A binder for this site on the Bet v I/Major latex protein domain-containing protein of Coptis chinensis must pair with an exposed β-strand while covering a neighbouring helix. Both are rich in charged and polar side chains, so the binder has to compensate for the water it displaces.

Target sequence: MAGVCKAVSEKEVKCSPHKFYELIKESLHDLPAIFPEGYTDGQILEGDGKSEGSLRLWKYLLPGSTEEMTVKARTAKQDDVNMIIVLYVEEGDVHDHYKHFSVTIQVSPKGGGSLVKWTVEFEKHHGEIPDPHHYLDLFNTLTEKVDAHIHKA

Starting minibinder, 69 residues: GWELESISAEPFEDAYDGETYVVETLYFRSKEDGTLHAYPFDYDADDLEYAEEQREEMIEKMLEELDAQ

Folding the sequences together gives this model.
Amino acid sequence: MAGVCKAVSEKEVKCSPHKFYELIKESLHDLPAIFPEGYTDGQILEGDGKSEGSLRLWKYLLPGSTEEMTVKARTAKQDDVNMIIVLYVEEGDVHDHYKHFSVTIQVSPKGGGSLVKWTVEFEKHHGEIPDPHHYLDLFNTLTEKVDAHIHKA
Amino acid sequence: GWELESISAEPFEDAYDGETYVVETLYFRSKEDGTLHAYPFDYDADDLEYAEEQREEMIEKMLEELDAQ
């Protein structure tokens, strides 16, 4: 398959969509505070860190790895009405494997709670490169951390 | 169609009661365009019979939903 590929993770959580969306949006400012096992550092490089166009640096550990990775990601889209955030990787260790790598977070109602959907759109440098399973796992763990934080409050 | 390609599992601590449970992820692959879909679900690490029942139900449910797209 040539061109852009897609990987999707979906998880149902109990909290309301707007509560989840507001907290995940706020958590992007300080991922180590809510998910220290996965994110070891975070900095705002450009913008206010809260709106479309913001650029952030994150350092992170993929599940099962002790190798610290670095990424600079831009909020390419933030649609607070539909609860969608798109993060585009401008630079990072992820570029060792993928020419393009963007992540869409979407929160929507489901049952009495919410459906949290992570979509990774990526393009591999060559065909033997694996799909980004560990990124989906990292993002699902972040979903669990946000959900757990809401229930503490 | 879609096929179950792989499964992963990781321990997780429940914020409500502090007990450890497993988050298991089912990875499905589209035969048409190669899209990967991941569906995590969780179970108590001590209840393997329940885990097997839940996995079977999740596989059936997700294949039906994916095929309905």

The structures and binding effects here are a prediction model's plausible guesses, and none has been measured. The binder's third strand pairs with the target strand, while its first and second strands face the helix. All mutations are in the binder, and each design is made from the running best, initially the starting sequence.

## Design 1

In the binder's third strand, Leu36 packs against target Ala7 and His133, and Ala38 against target Ser9. Both make backbone hydrogen bonds to the target. What does L36F+A38W do?

Result: The pair is predicted to weaken binding, and no reliable complex emerges. The larger rings may crowd the paired strands, though neither mutation can be blamed alone.

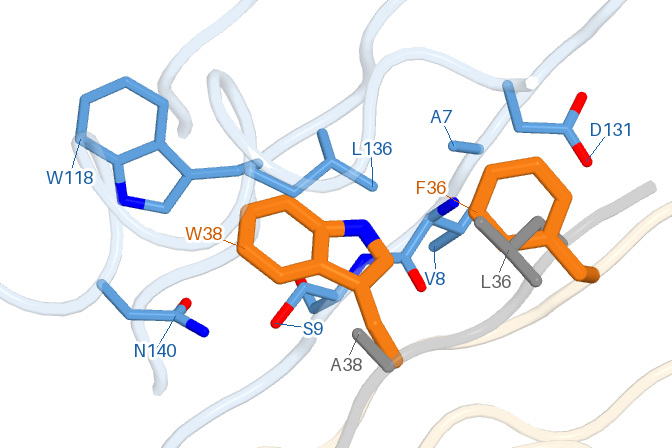
L36F+A38W near target Ala7, Val8, Ser9 and Leu136, with old side chains gray, new ones orange and target residues blue. The close-ups each come from a single predicted structure, whose polar contacts are dashed; the text follows the consensus of the predictions, so the two can differ.

## Design 2

Binder His37, also in the third strand, rests on target Val8. How does H37W fare?

Result: Predicted binding is about the same, so the start is kept. Tryptophan retains Val8 and reaches target Glu10 and Lys117, but the broader contact brings no evident benefit.

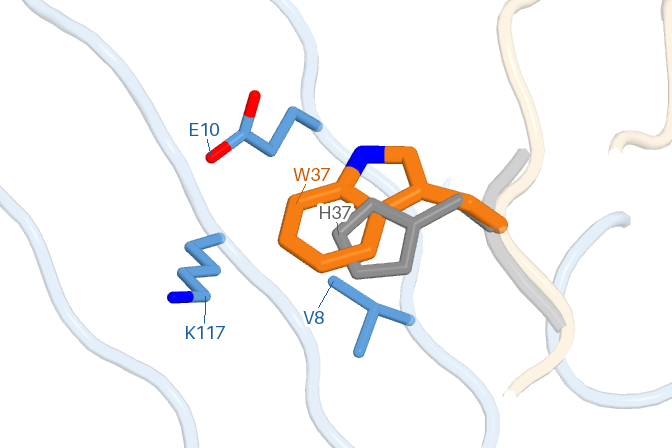
H37W beside target Val8, Glu10 and Lys117.

## Design 3

Phe12, in the binder's first strand, lies against Lys145 of the target helix. What happens with F12M?

Result: This is a poorer predicted binder, with no dependable placement on the target. Methionine is nonpolar, but its flexible chain may be a poor substitute for a flat ring.

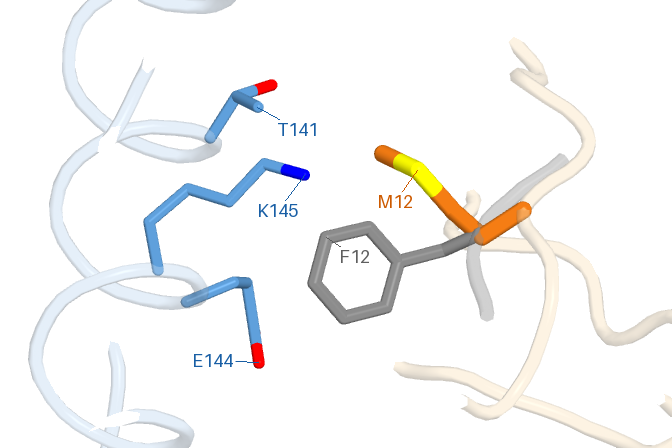
F12M laid onto the earlier design's pose, with target Thr141, Glu144 and Lys145.

## Design 4

F12G removes the side chain that meets target Lys145 altogether. What follows?

Result: The design is predicted to bind more weakly, and its position is uncertain. Glycine offers no side-chain packing and may also loosen the strand.

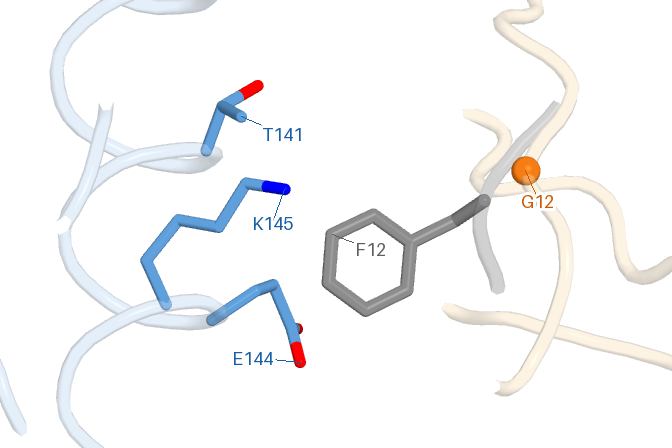
F12G laid onto the earlier design's pose, near target Thr141, Glu144 and Lys145.

## Design 5

F12V replaces the same ring, next to target Lys145, with a branched side chain. How does it compare?

Result: Valine is predicted to weaken binding, leaving no convincing complex. Since valine suits strands, lost reach and surface are the likelier cause.

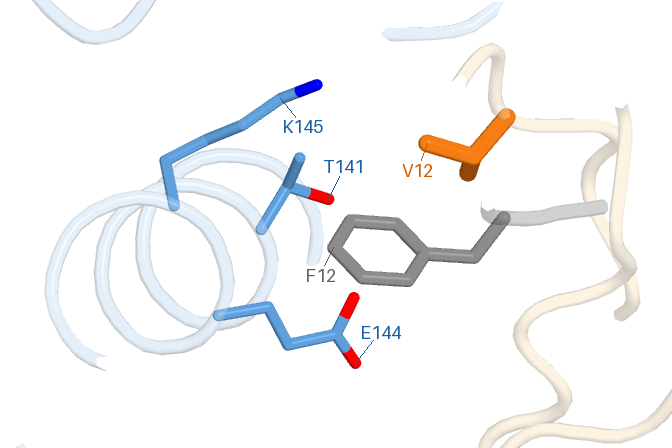
F12V facing target Thr141, Glu144 and Lys145.

## Design 6

What does H37Y do at the binder position resting on target Val8?

Result: Predicted binding hardly changes, and the start remains the running best. Tyrosine packs against target Val8 and Glu10 and hydrogen-bonds to the latter. However, binder Ala38 loses its backbone bond to that glutamate and binder Tyr39 its packing, so gains and losses may cancel.

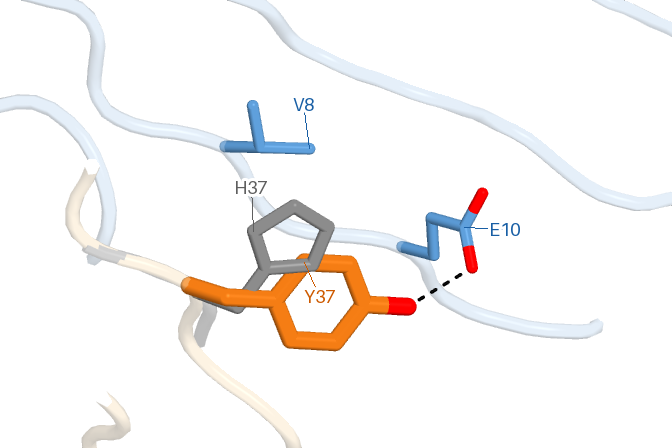
H37Y with target Val8 and Glu10.

## Design 7

In the binder's first strand, Glu5 grazes target His133 and Phe12 meets target Lys145. What is the effect of E5K+F12R?

Result: The design is a poorer predicted binder and cannot be placed reliably. Arginine may be repelled by Lys145, although the two mutations' effects are not separated.

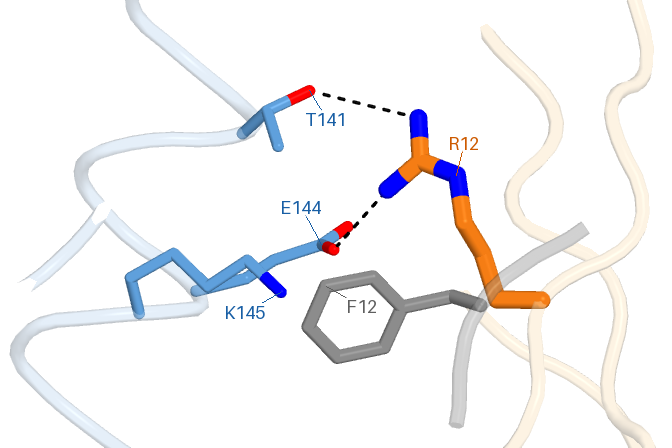
F12R near target Thr141, Glu144 and Lys145.

## Design 8

Binder Ala38 touches target Ser9 and pairs through its backbone with target Val8 and Glu10. How does A38N fare?

Result: Weaker binding is predicted, with no well-defined complex. The space beside the paired backbones may be too tight for a larger, polar side chain.

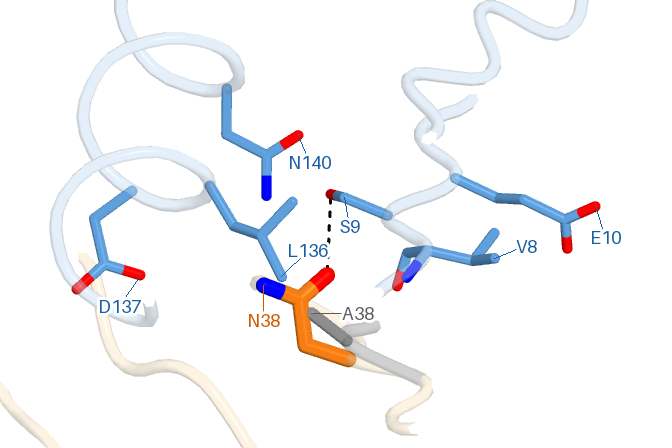
A38N among target Val8, Ser9, Leu136 and Asn140.

## Design 9

The binder's own Glu10, in its first strand, makes no lasting target contact. What does E10V do?

Result: It is predicted to bind far more tightly and becomes the running best. Valine packs against target Pro63 and Asp137. Binder Glu5, Ser8 and the Glu13 backbone gain hydrogen bonds to target His133, Asp137 and Lys145, respectively, while binder Thr35 loses its packing on target Lys6. Replacing a negative charge near Asp137 with a compact nonpolar group probably lets the strand settle against the helix.

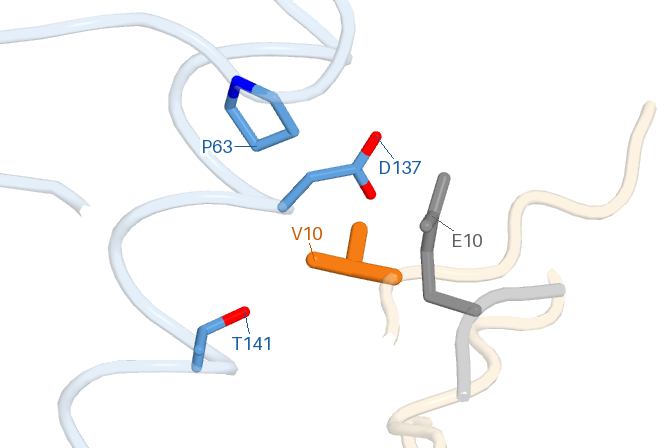
E10V with target Pro63, Asp137 and Thr141.

## Design 10

Binder Arg29, in the second strand, forms a salt bridge with target Asp131, and binder His37 covers target Val8. What comes of R29Y+H37I?

Result: This is a much poorer predicted binder. Tyrosine finds no stable contact and isoleucine only brushes Val8, despite added packing elsewhere. Losing the salt bridge is a plausible cause, but either mutation could contribute.

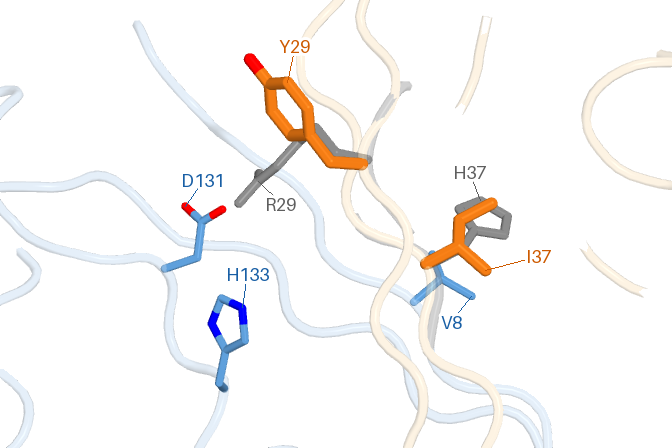
R29Y+H37I with target Val8, Asp131 and His133.

## Design 11

Binder Leu36 sits against target Ala7 and His133, its backbone bonded to target Val8. How does L36W compare?

Result: Binding is predicted to weaken sharply, and no trustworthy arrangement is found. The indole is probably too bulky to fit between the target's strand and helix.

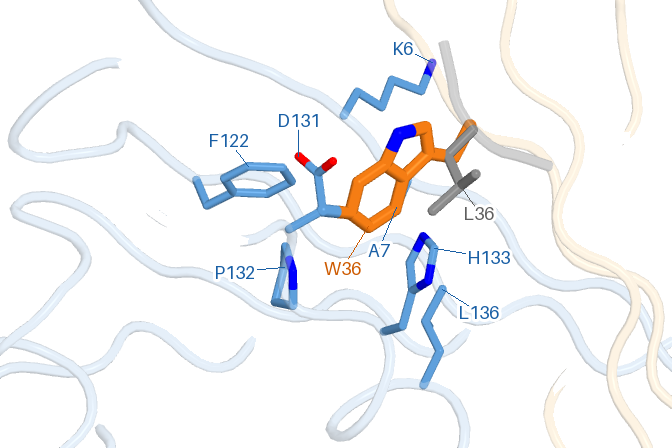
L36W among target Ala7, Phe122, His133 and Leu136.

## Design 12

In the first strand, binder Ser6 skims target His133, while binder Val10 packs against target Pro63 and Asp137. What does S6H+V10L do?

Result: The design is predicted to bind much more weakly. Histidine packs on His133 and leucine keeps valine's partners, but binder Glu5 loses its His133 hydrogen bond and approaches the like-charged target Asp131. Binder Phe12 and Glu13 also lose helix contacts. Either larger side chain may be shifting the strand.

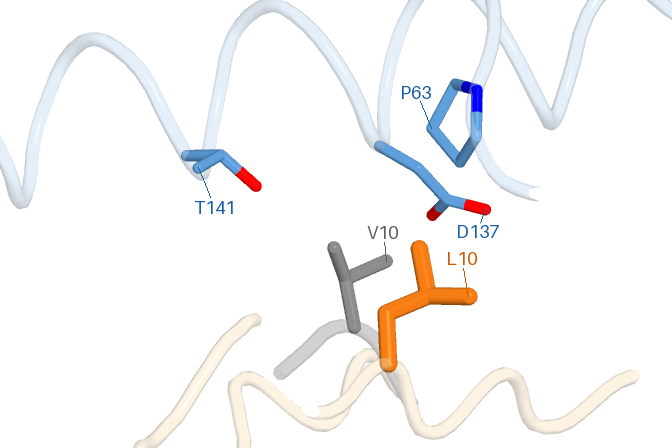
V10L beside target Pro63, Asp137 and Thr141.

## Design 13

Tyr21, in the binder's second strand, has no persistent contact with the target. What happens with Y21I?

Result: The mutation is predicted to strengthen binding and joins E10V in the running best. Isoleucine only grazes target Glu144, and binder Glu13 loses its backbone bond to target Lys145, so the contacts do not explain the gain. Isoleucine's preference for strands may help.

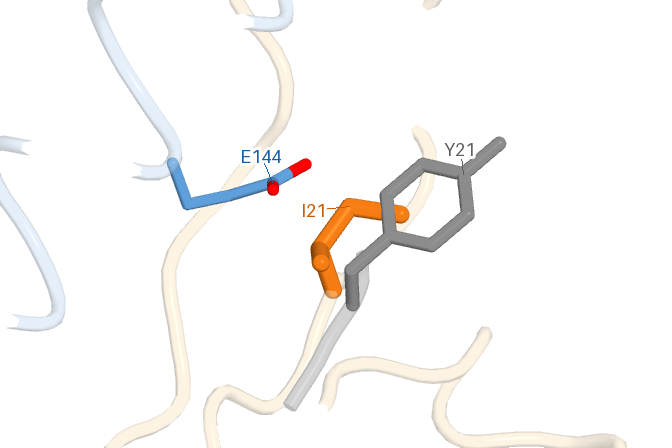
Y21I near target Glu144.

## Design 14

Binder Glu13, in the first strand, lightly touches target Glu37 and Lys145, and binder Leu36 packs against target Ala7 and His133. How does E13D+L36A fare?

Result: Much weaker binding is predicted. Aspartate's backbone bonds to Lys145, while alanine keeps Ala7 and the strand pairing but falls short of His133. Binder Glu5 also loses its bond to that histidine. Lost leucine packing is a likely cause, though it is not isolated here.

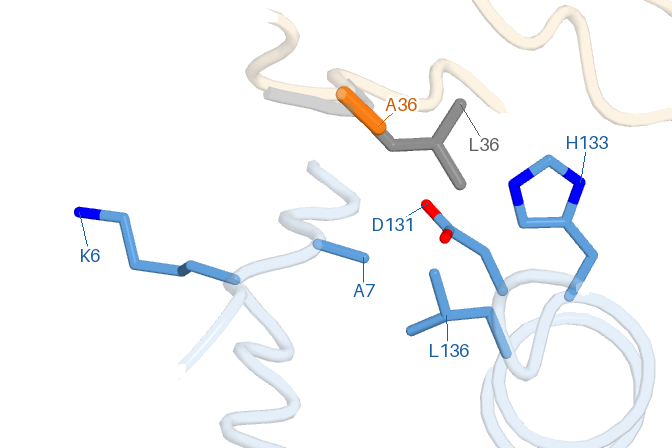
L36A with target Ala7, His133 and Leu136.

## Design 15

Binder Glu5 hydrogen-bonds to target His133 in the running best. What is the effect of E5W?

Result: It gives a poorer predicted binder. Tryptophan packs on His133, while binder Leu36 trades that histidine for target Asp131 and gains a backbone bond to target Lys6. Binder Asp14 loses its salt bridge to target Lys152. The ring seems to disturb more than it adds.

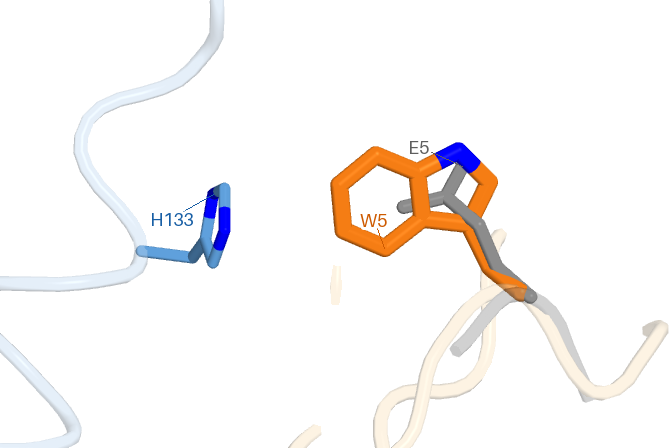
E5W beside target His133.

## Design 16

Binder Val10 lies against target Pro63 and Asp137. What does V10S do?

Result: Serine is predicted to weaken binding greatly. It makes only glancing contact with target Pro63, Asp137 and Thr141, suggesting that valine supplies useful nonpolar bulk beyond simply being uncharged.

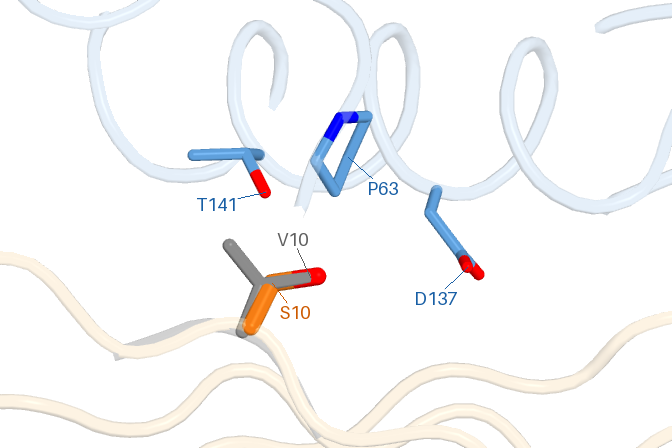
V10S near target Pro63, Asp137 and Thr141.

## Design 17

Binder Ala38 still meets target Ser9 and bonds to the backbone of target Val8 and Glu10. How does A38H compare?

Result: This is a far poorer predicted binder, with no credible bound arrangement. As with asparagine, crowding is the likely reason.

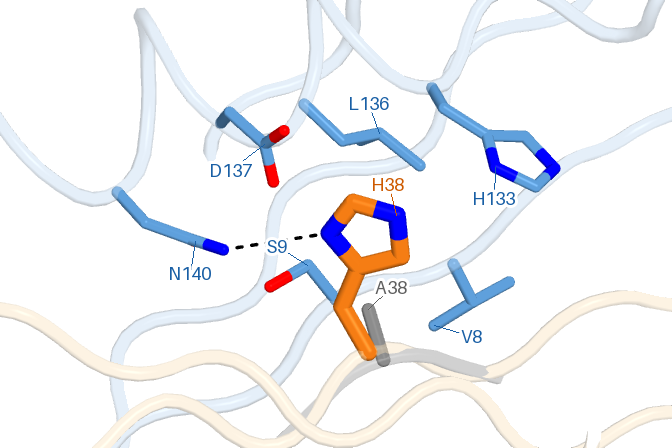
A38H among target Ser9, His133, Leu136 and Asn140.

## Design 18

In the binder's third strand, Thr35 scarcely reaches target Lys6, and Pro40 packs against target Lys11 and Asn140. What comes of T35E+P40A?

Result: The design is predicted to bind more tightly, and both mutations are kept. Glutamate packs against Lys6, a complementary charge. Alanine keeps proline's contacts and adds a backbone hydrogen bond to target Glu10, probably through the amide hydrogen that proline lacks. Binder Val23 and Asp42 gain packing on target Thr141 and Lys11, respectively, although binder Lys61 nears the like-charged target Lys110. Neither mutation can take sole credit.

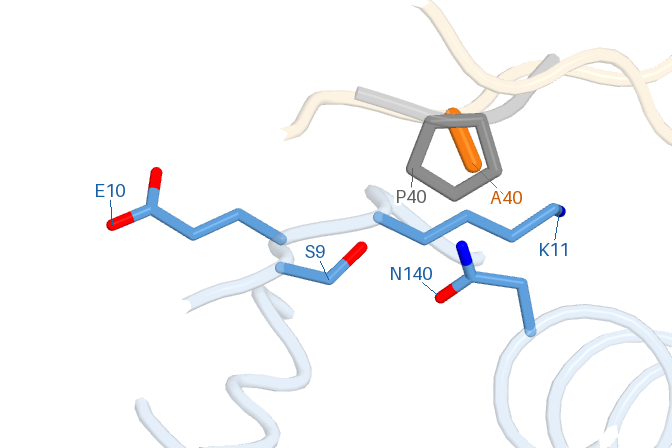
P40A with target Ser9, Glu10, Lys11 and Asn140.

## What the target wants

The best design overall carries E10V+Y21I+T35E+P40A. It is a far better predicted binder than the start, with a confidently modelled interface.

Final sequence: GWELESISAVPFEDAYDGETIVVETLYFRSKEDGELHAYAFDYDADDLEYAEEQREEMIEKMLEELDAQ

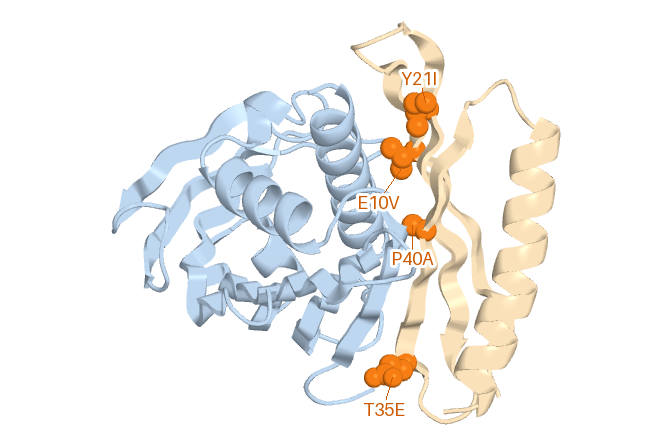
The final complex, with the target pale blue, the binder pale orange and side chains that differ from the start as orange spheres.

The predictions favor backbone pairing of binder positions 36, 38 and 40 with target Val8 and Glu10. Leucine suits 36 and a small alanine suits 38, while alanine at 40 is favored together with glutamate at 35. Position 37 accepts histidine, tyrosine or tryptophan about equally.

Facing the target helix, they favor a compact nonpolar valine at binder position 10, phenylalanine at 12 and, for less clear reasons, isoleucine at 21. Polar contacts surround this packing: binder Glu5 with target His133, binder Ser8 and Tyr27 with target Asp137, binder Arg29 with target Asp131, and binder Asp14 with target Lys152.

In the binder, the predictions argue against extra bulk at 36 or 38, glutamate or serine at 10, removing the ring at 12, and exchanging the hydrogen-bonding glutamate at 5 for tryptophan.